User: The target is the Lmo0513 protein from Listeria, possibly just one domain of it: MNNEQNMNQQIALFYFGYKAFTETADLIIAKHSLKRLHHRILFFTARMPGLTINELLTFLEISKQALHQPLAELKERELLTIEQGRRDKRQRCIFLTSAGKELENELGAAQRKQMSEIFTNSADTDGMHFTEVMEGYAKNRPGAAFIKDFKE

The starting binder is this nanobody: QVQLQESGGGLVQAGDSLRLSCAASGRTDSIYSMGWFRQAPGKEREFVAGINLNVDRTHYADFVKGRFTISRDNVKNTVYLQMNSLKPEDTAVYYCAAGQYSFIPLSDELYDYWGQGTQVTVSS

Folding the sequences together gives this model.
Amino acid sequence: MNNEQNMNQQIALFYFGYKAFTETADLIIAKHSLKRLHHRILFFTARMPGLTINELLTFLEISKQALHQPLAELKERELLTIEQGRRDKRQRCIFLTSAGKELENELGAAQRKQMSEIFTNSADTDGMHFTEVMEGYAKNRPGAAFIKDFKE
Amino acid sequence: QVQLQESGGGLVQAGDSLRLSCAASGRTDSIYSMGWFRQAPGKEREFVAGINLNVDRTHYADFVKGRFTISRDNVKNTVYLQMNSLKPEDTAVYYCAAGQYSFIPLSDELYDYWGQGTQVTVSS
């Protein structure tokens, strides 16, 4: 197998691996009549309590319009709260409720279990080579600089 | 520009309390978080506590374990660190920091403004 054929296989594995990774959490969150974007909002808010809407958009790389309804749905279900800033009343800070933290923990636990099993069954048992490779991909994404500041 | 000035450091005995203050002046409308870092001799500067200035929510490093409390004066641009049950390992220069992010960064690289530091020394 030449290098180009090997890389085409790796490109395909990137695609199939992503689909498998998201399916685990997608199946859980669908039981709550919520979708992948709702999970991503819960995930980043759990890691970075007090995110503003603009800061959340930086991590999600979506438009403000695309965020509006999913964020409102999570608030209506009391999975998060949005607190108005007293110094800048146009800025809103986002926090998970206890129920939101519980749902995010369930989703994350399932993903971490899947990742741990895959790493354990590979030569990259602690996932450190995975981390190094993915940092290479992520280094220029707007939110990547803040990963070291995750609180959980 | 924002200027930060710490005060309240000193020499105390193990088990004592100290209250650090950080006064902010200048263009403070551009900062959304403030925090405290510390640096012991020969060690890297580490996060201690921070506060979201928009909604007064707080975050603490794990080693704090409920011993320290960060707060602010609603009228003044002043942030406090109440340090209780001090231990010799708390001996360090304590720095006040301020920055543009609301999520309370843990990394000193994400804070734009720094005070000169105040020494806290805890003897056994």

Where does it sit?

Reply: The target site combines helical residues (Glu55, Phe146, Lys148, Asp149), a strand bearing Cys93 and Phe95, and loops around Gly50, Arg87 and Lys151. The nanobody's CDR1 and CDR2 meet the Arg87 loop, with CDR2 also covering the strand, while CDR3 reaches the helices and Lys151. Numbering is sequential along each chain, not an antibody scheme.

All structures and binding outcomes here come from computation, not experiment. Each round mutates the template, the best nanobody so far, and is compared with it.

User: What does Leu53→Pro + Tyr101→Asp do?

Reply: Predicted binding is much weaker, so the template stays. In it, CDR2's Leu53 grazes target Arg87 and CDR3's Tyr101 rests against target Phe146. The variant has no reliable pose to inspect. Proline restricts the backbone and aspartate trades a ring for a charge, so either could be responsible.

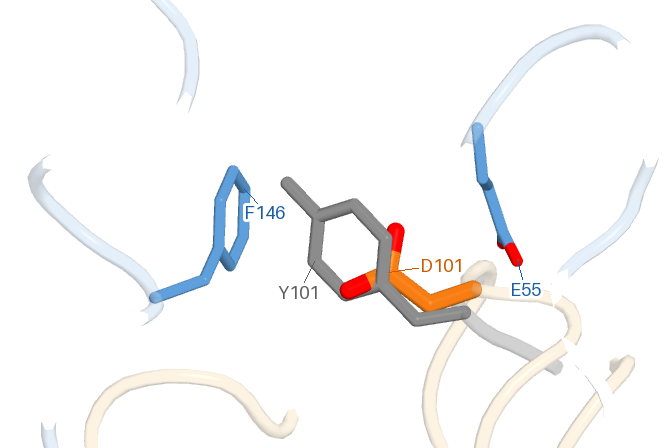
Tyr101→Asp laid onto the template's pose near target Glu55 and Phe146, with the old side chain gray, the new one orange and target residues blue. The close-ups each come from a single predicted structure, whose polar contacts are dashed; the text follows the consensus of the predictions, so the two can differ.

User: And Ser102→Ile + Leu106→Phe, both in CDR3?

Reply: This pair is also dropped, with far weaker predicted binding. Ser102's backbone hydrogen-bonds to target Glu55, while Leu106 lies against target Asp149 and Lys151. Both replacements are bulkier and may crowd the interface, but no dependable pose emerges to show it.

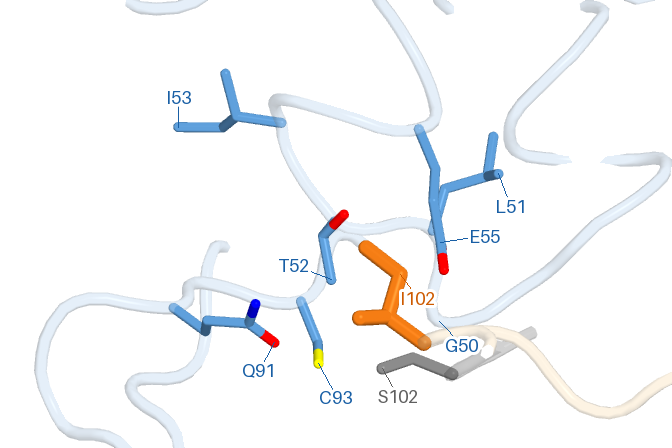
Ser102→Ile laid onto the template's pose, amid target Gly50, Thr52, Glu55 and Gln91.

User: What about Leu110→Asn?

Reply: Predicted binding is stronger, and this becomes the template. Leucine at this CDR3 position only leans on target Phe146. Asparagine keeps that contact and adds a hydrogen bond to target Asp149, so an amide probably suits this border between a ring and an acid. Elsewhere, the binder's Ser102 gains a hydrogen bond to the backbone of target Gly50.

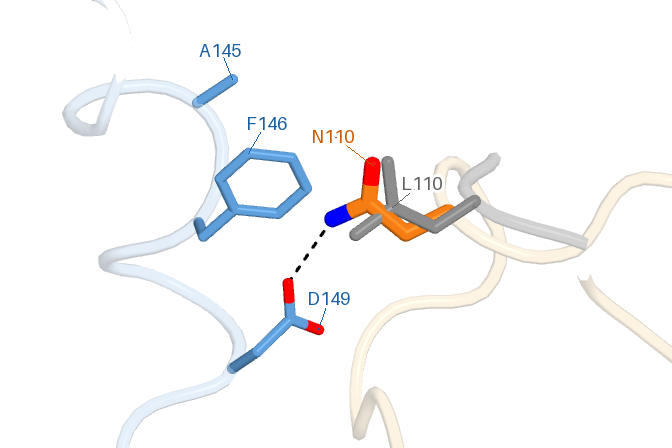
Leu110→Asn beside target Ala145, Phe146 and Asp149.

User: How does Leu53→Phe + Arg57→Lys fare in CDR2?

Reply: It gives weaker predicted binding and is not kept. Phenylalanine sits against target Arg87, as leucine does in this template. Lysine retains arginine's contact with target Phe95 but loses its salt bridge to target Glu83. The cost cannot be assigned to either mutation alone.

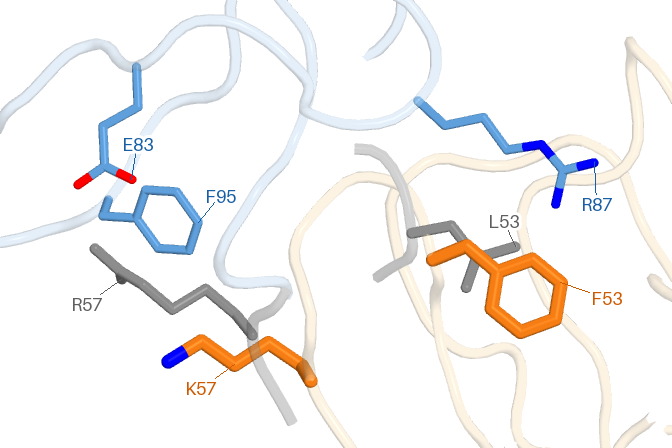
Leu53→Phe + Arg57→Lys with target Glu83, Arg87 and Phe95.

User: Suppose the mutations are Asn52→Ser + Gln100→Lys.

Reply: Predicted binding comes out stronger, and both join the template. In CDR2, Asn52 brushes target Gly50 and Cys93, whereas serine makes no lasting contact. In CDR3, Gln100 has no stable partner, and lysine just reaches target Glu55. The binder's Asn54 also shifts its contacts from target Asp88 toward Arg86 and Arg87. A better-seated CDR2 or charge attraction might help, but the two are not separated.

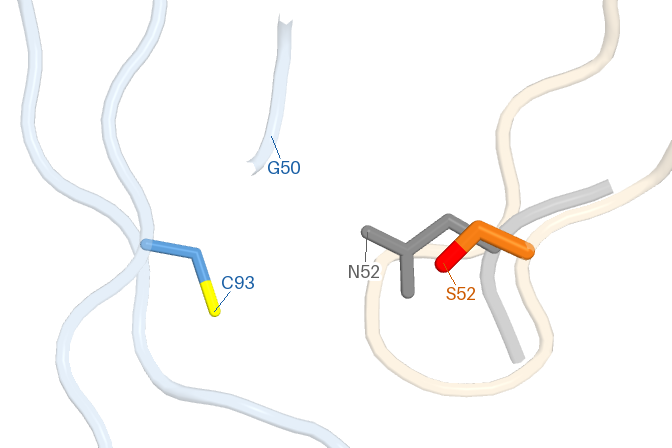
Asn52→Ser near target Gly50 and Cys93.

User: What happens with Ser107→Pro in CDR3?

Reply: Predicted binding becomes much weaker, so serine stays. It hydrogen-bonds to target Asp149 through both backbone and side chain. Proline touches target Lys148 and Asp149 but has neither a backbone NH nor a hydroxyl, and the loss of those bonds is the likely cause.

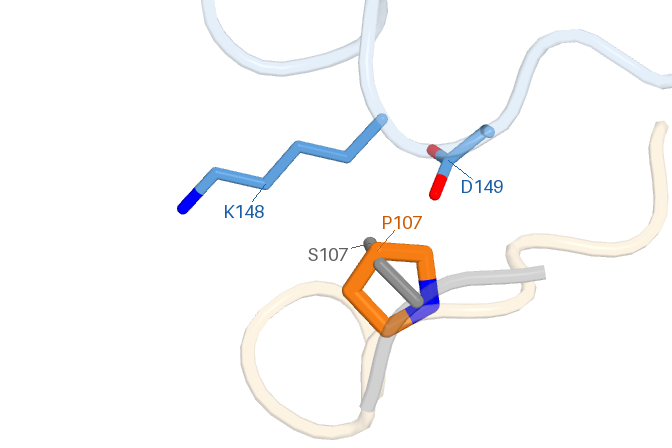
Ser107→Pro next to target Lys148 and Asp149.

User: And Ser102→Ala?

Reply: The predicted binding is weaker, leaving the template as it is. Alanine preserves the backbone bond to target Glu55 but cannot bond to target Gly50 as serine does. Since only a hydroxyl is removed, that small polar group appears to matter.

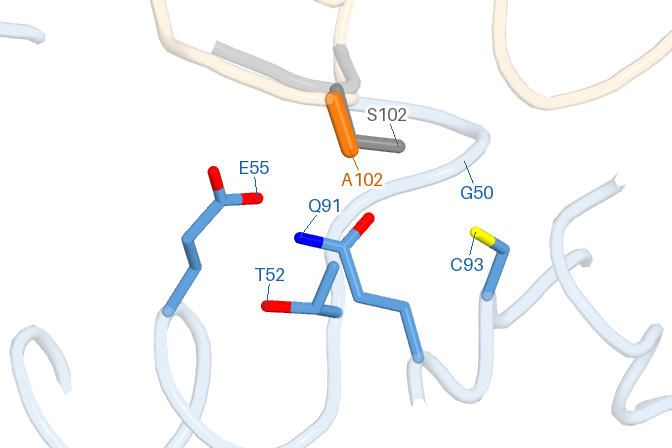
Ser102→Ala among target Gly50, Thr52, Glu55, Gln91 and Cys93.

User: What about Tyr101→Arg + Ser102→Ala?

Reply: Weaker binding is predicted here too, and neither is kept. Arginine takes over tyrosine's contact with target Phe146, while alanine again forfeits the bond to target Gly50. Alanine is costly by itself, so arginine's own effect is unclear, though it does not make up the loss.

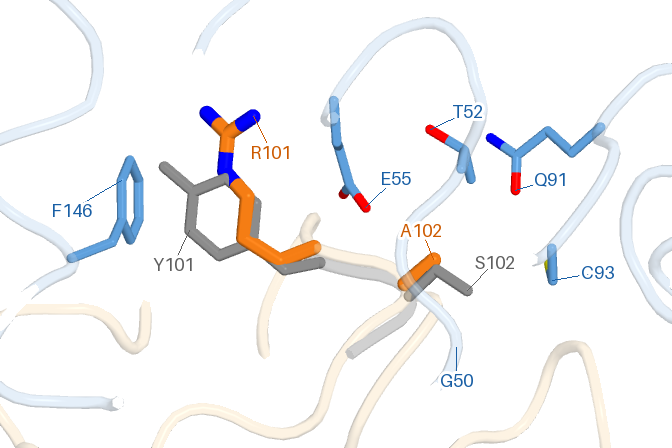
Tyr101→Arg + Ser102→Ala with target Gly50, Glu55 and Phe146.

User: How about Leu53→Phe + Tyr101→Asp?

Reply: Predicted binding is far weaker, and the pair is discarded. Phe53 still lies against target Arg87, but Asp101 gives up the contact with target Phe146 and puts a negative charge near target Glu55. Lost packing and repulsion would also fit the first round, although Asp101 is not tested alone.

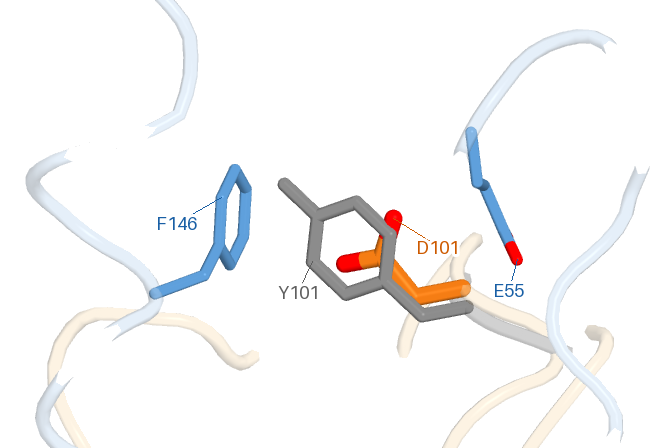
Tyr101→Asp between target Glu55 and Phe146.

User: And Leu53→Gln by itself?

Reply: Leucine stays, because predicted binding is weaker with glutamine. Leucine packs against target Arg87, whereas glutamine only skims Arg86 and Arg87. The neighbouring binder residues Asn54, Asp56 and Arg57 lose contacts too. Leucine's compact, nonpolar shape may help seat CDR2.

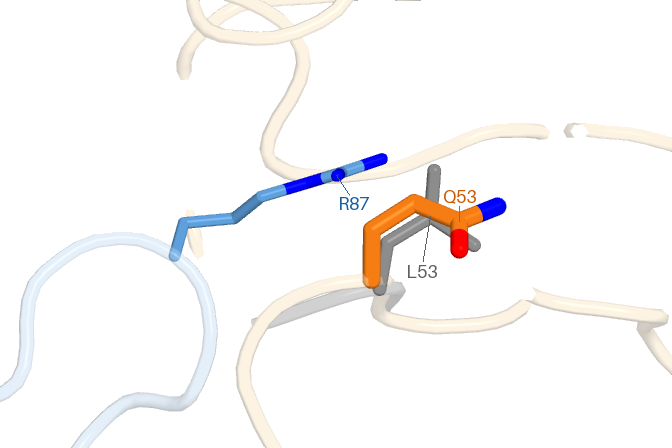
Leu53→Gln beside target Arg87.

User: What does Arg57→Tyr do?

Reply: It makes predicted binding stronger and enters the template. Tyrosine gives up the salt bridge to target Glu83, keeps the contact with target Phe95 and adds one with target Pro49. Aromatic rings pack well against proline and phenylalanine, which probably outweighs the lost charge pair. The earlier lysine lost that bridge without reaching Pro49.

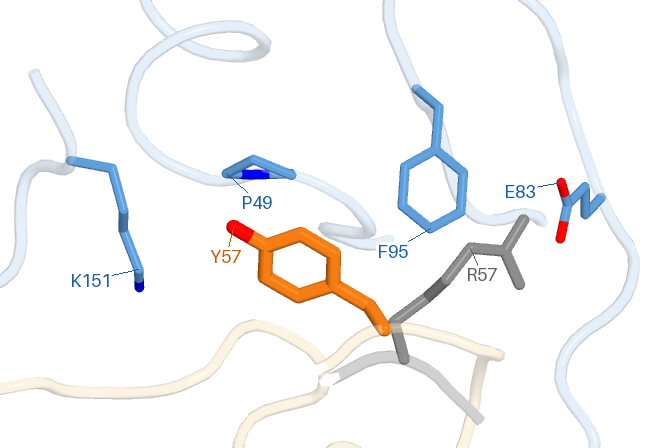
Arg57→Tyr with target Pro49, Glu83, Phe95 and Lys151.

User: And Ile104→Val + Asp112→Ala in CDR3?

Reply: Stronger binding is predicted, so both carry forward. Valine makes the same backbone hydrogen bond to target Lys151 as isoleucine, and position 112 has no persistent target contact before or after. The binder's Phe103 even loses touch with target Leu51. The contacts do not explain this gain, and neither mutation can take the credit alone.

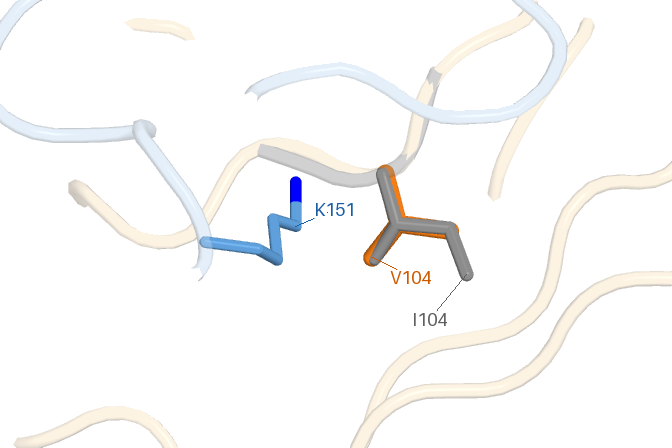
Ile104→Val next to target Lys151.

User: What comes of Ser102→Ile + Pro105→Trp?

Reply: Predicted binding is much weaker, and the template stands. Ser102 bonds to target Gly50 and Glu55, while Pro105 lightly touches target Asp149 and Lys151. As in the earlier round with Ile102, no trustworthy pose is found. That casts suspicion on isoleucine, though replacing proline could also unsettle CDR3.

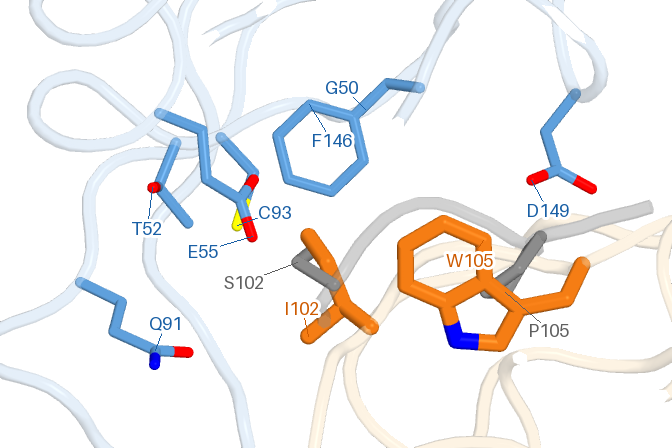
Ser102→Ile + Pro105→Trp with target Gly50, Glu55, Phe146 and Asp149.

User: What about Ile31→Tyr in CDR1?

Reply: Predicted binding is essentially unchanged, so isoleucine remains. Both residues hydrogen-bond to target Arg87 through their backbone, which may explain why the side chain makes little difference.

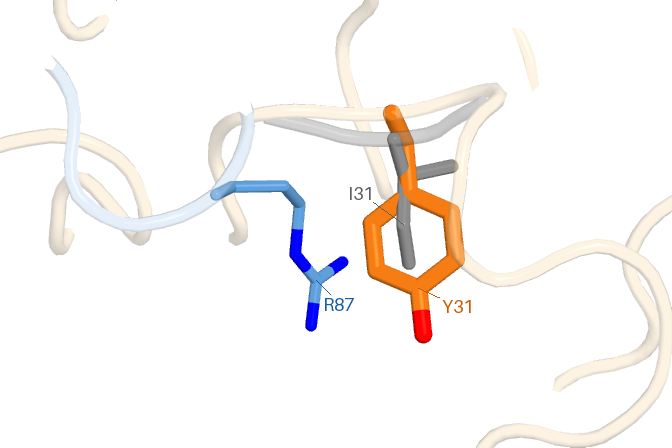
Ile31→Tyr near target Arg87.

User: And Leu106→Trp?

Reply: This leaves predicted binding weaker and is not adopted. Tryptophan keeps leucine's backbone bond and packing with target Asp149 but loses target Lys151. The binder's His59 and Val104 lose their hold on Lys151 as well. The large ring probably displaces that end of the target, and new packing by the binder's Tyr101 and Phe103 does not compensate.

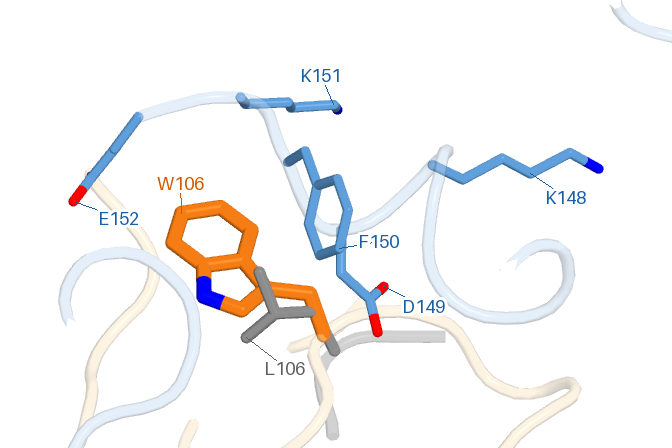
Leu106→Trp alongside target Lys148, Asp149, Phe150 and Lys151.

User: How does Asp29→Asn + Ser102→Phe turn out?

Reply: Far weaker binding is predicted, so both are dropped. In CDR1, position 29 loses a faint contact with target Arg87. Phe102 keeps the backbone bond to target Glu55 and presses against Thr52, Glu55, Asp88 and Gln91, but loses the bond to Gly50. The binder's Asn54 also loses its bond to target Gln91. A nonpolar ring seems ill suited to this polar spot, although Asn29 may contribute.

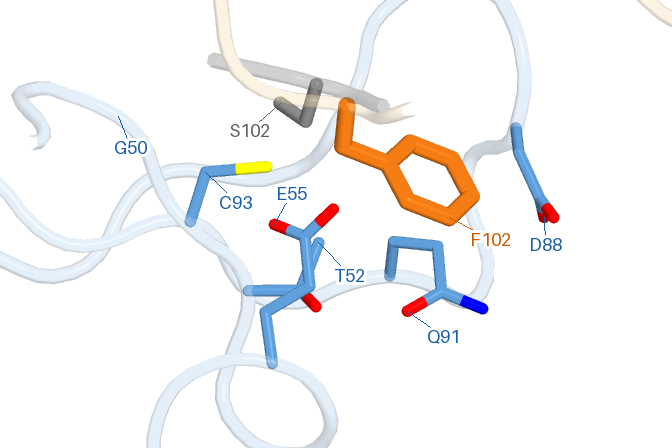
Ser102→Phe among target Gly50, Thr52, Glu55, Asp88 and Gln91.

User: And Ser102→Gly + Leu106→Asp?

Reply: Predicted binding is much weaker, and the template is retained. The backbone bonds to target Glu55 and Asp149 survive, but glycine cannot make serine's bond to target Gly50. Aspartate loses leucine's packing on target Asp149 and Lys151 and sets one acid beside another. Both mutations plausibly cost something.

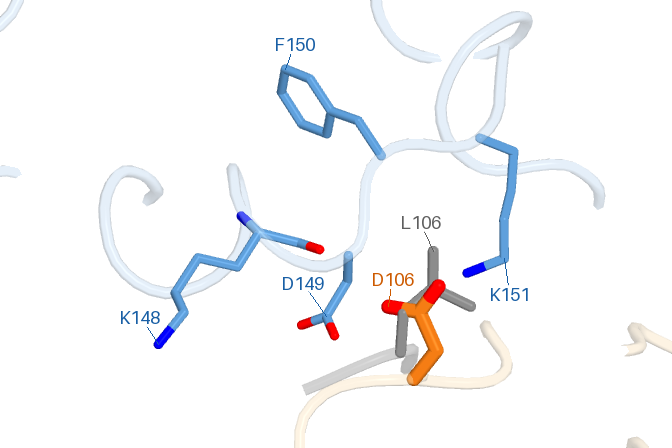
Leu106→Asp near target Lys148, Asp149, Phe150 and Lys151.

User: Which design is best overall?

Reply: The one carrying Asn52→Ser + Arg57→Tyr + Gln100→Lys + Ile104→Val + Leu110→Asn + Asp112→Ala. Its predicted binding is much stronger than the starting nanobody's, and its interface is modelled with confidence.

Its sequence is: QVQLQESGGGLVQAGDSLRLSCAASGRTDSIYSMGWFRQAPGKEREFVAGISLNVDYTHYADFVKGRFTISRDNVKNTVYLQMNSLKPEDTAVYYCAAGKYSFVPLSDENYAYWGQGTQVTVSS

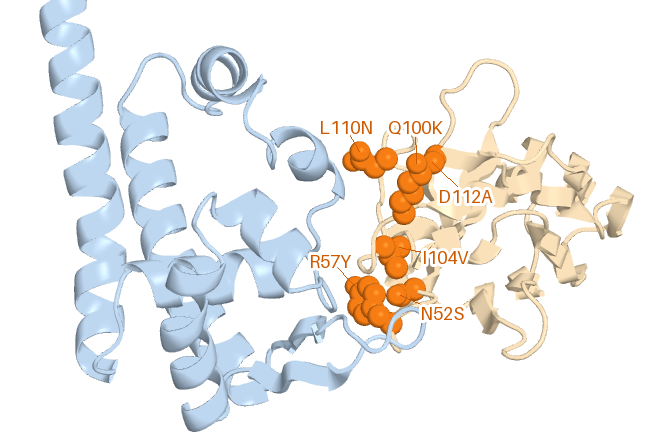
The whole final complex, with the target pale blue, the binder pale orange and side chains that differ from the start shown as orange spheres.

User: So what does this target want from a binder?

Reply: The predictions favor a CDR3 that surrounds target Asp149 with hydrogen-bonding partners: Ser107, Asn110 and the backbone of Leu106. They favor a small hydroxyl side chain at binder position 102, reaching target Gly50, and a medium nonpolar one at 106, against target Asp149 and Lys151. The binder's Tyr101 and Phe103 cover target Phe146, and its Glu109 pairs with target Lys148, though none of these three is mutated alone.

In CDR2, they favor leucine at 53 against target Arg87 and tyrosine at 57 across target Pro49 and Phe95. The binder's Asn54 bonds to the Arg87 loop and Val55 rests on the strand, both untested. CDR1 holds target Arg87 largely through its backbone. Ser52 with Lys100, and Val104 with Ala112, are supported only as pairs.

The predictions argue against proline at binder position 107, glutamine at 53, tryptophan at 106 and giving up serine at 102. On evidence from paired mutations, they also disfavor acids at 101 and 106, which face the target's own Glu55 and Asp149.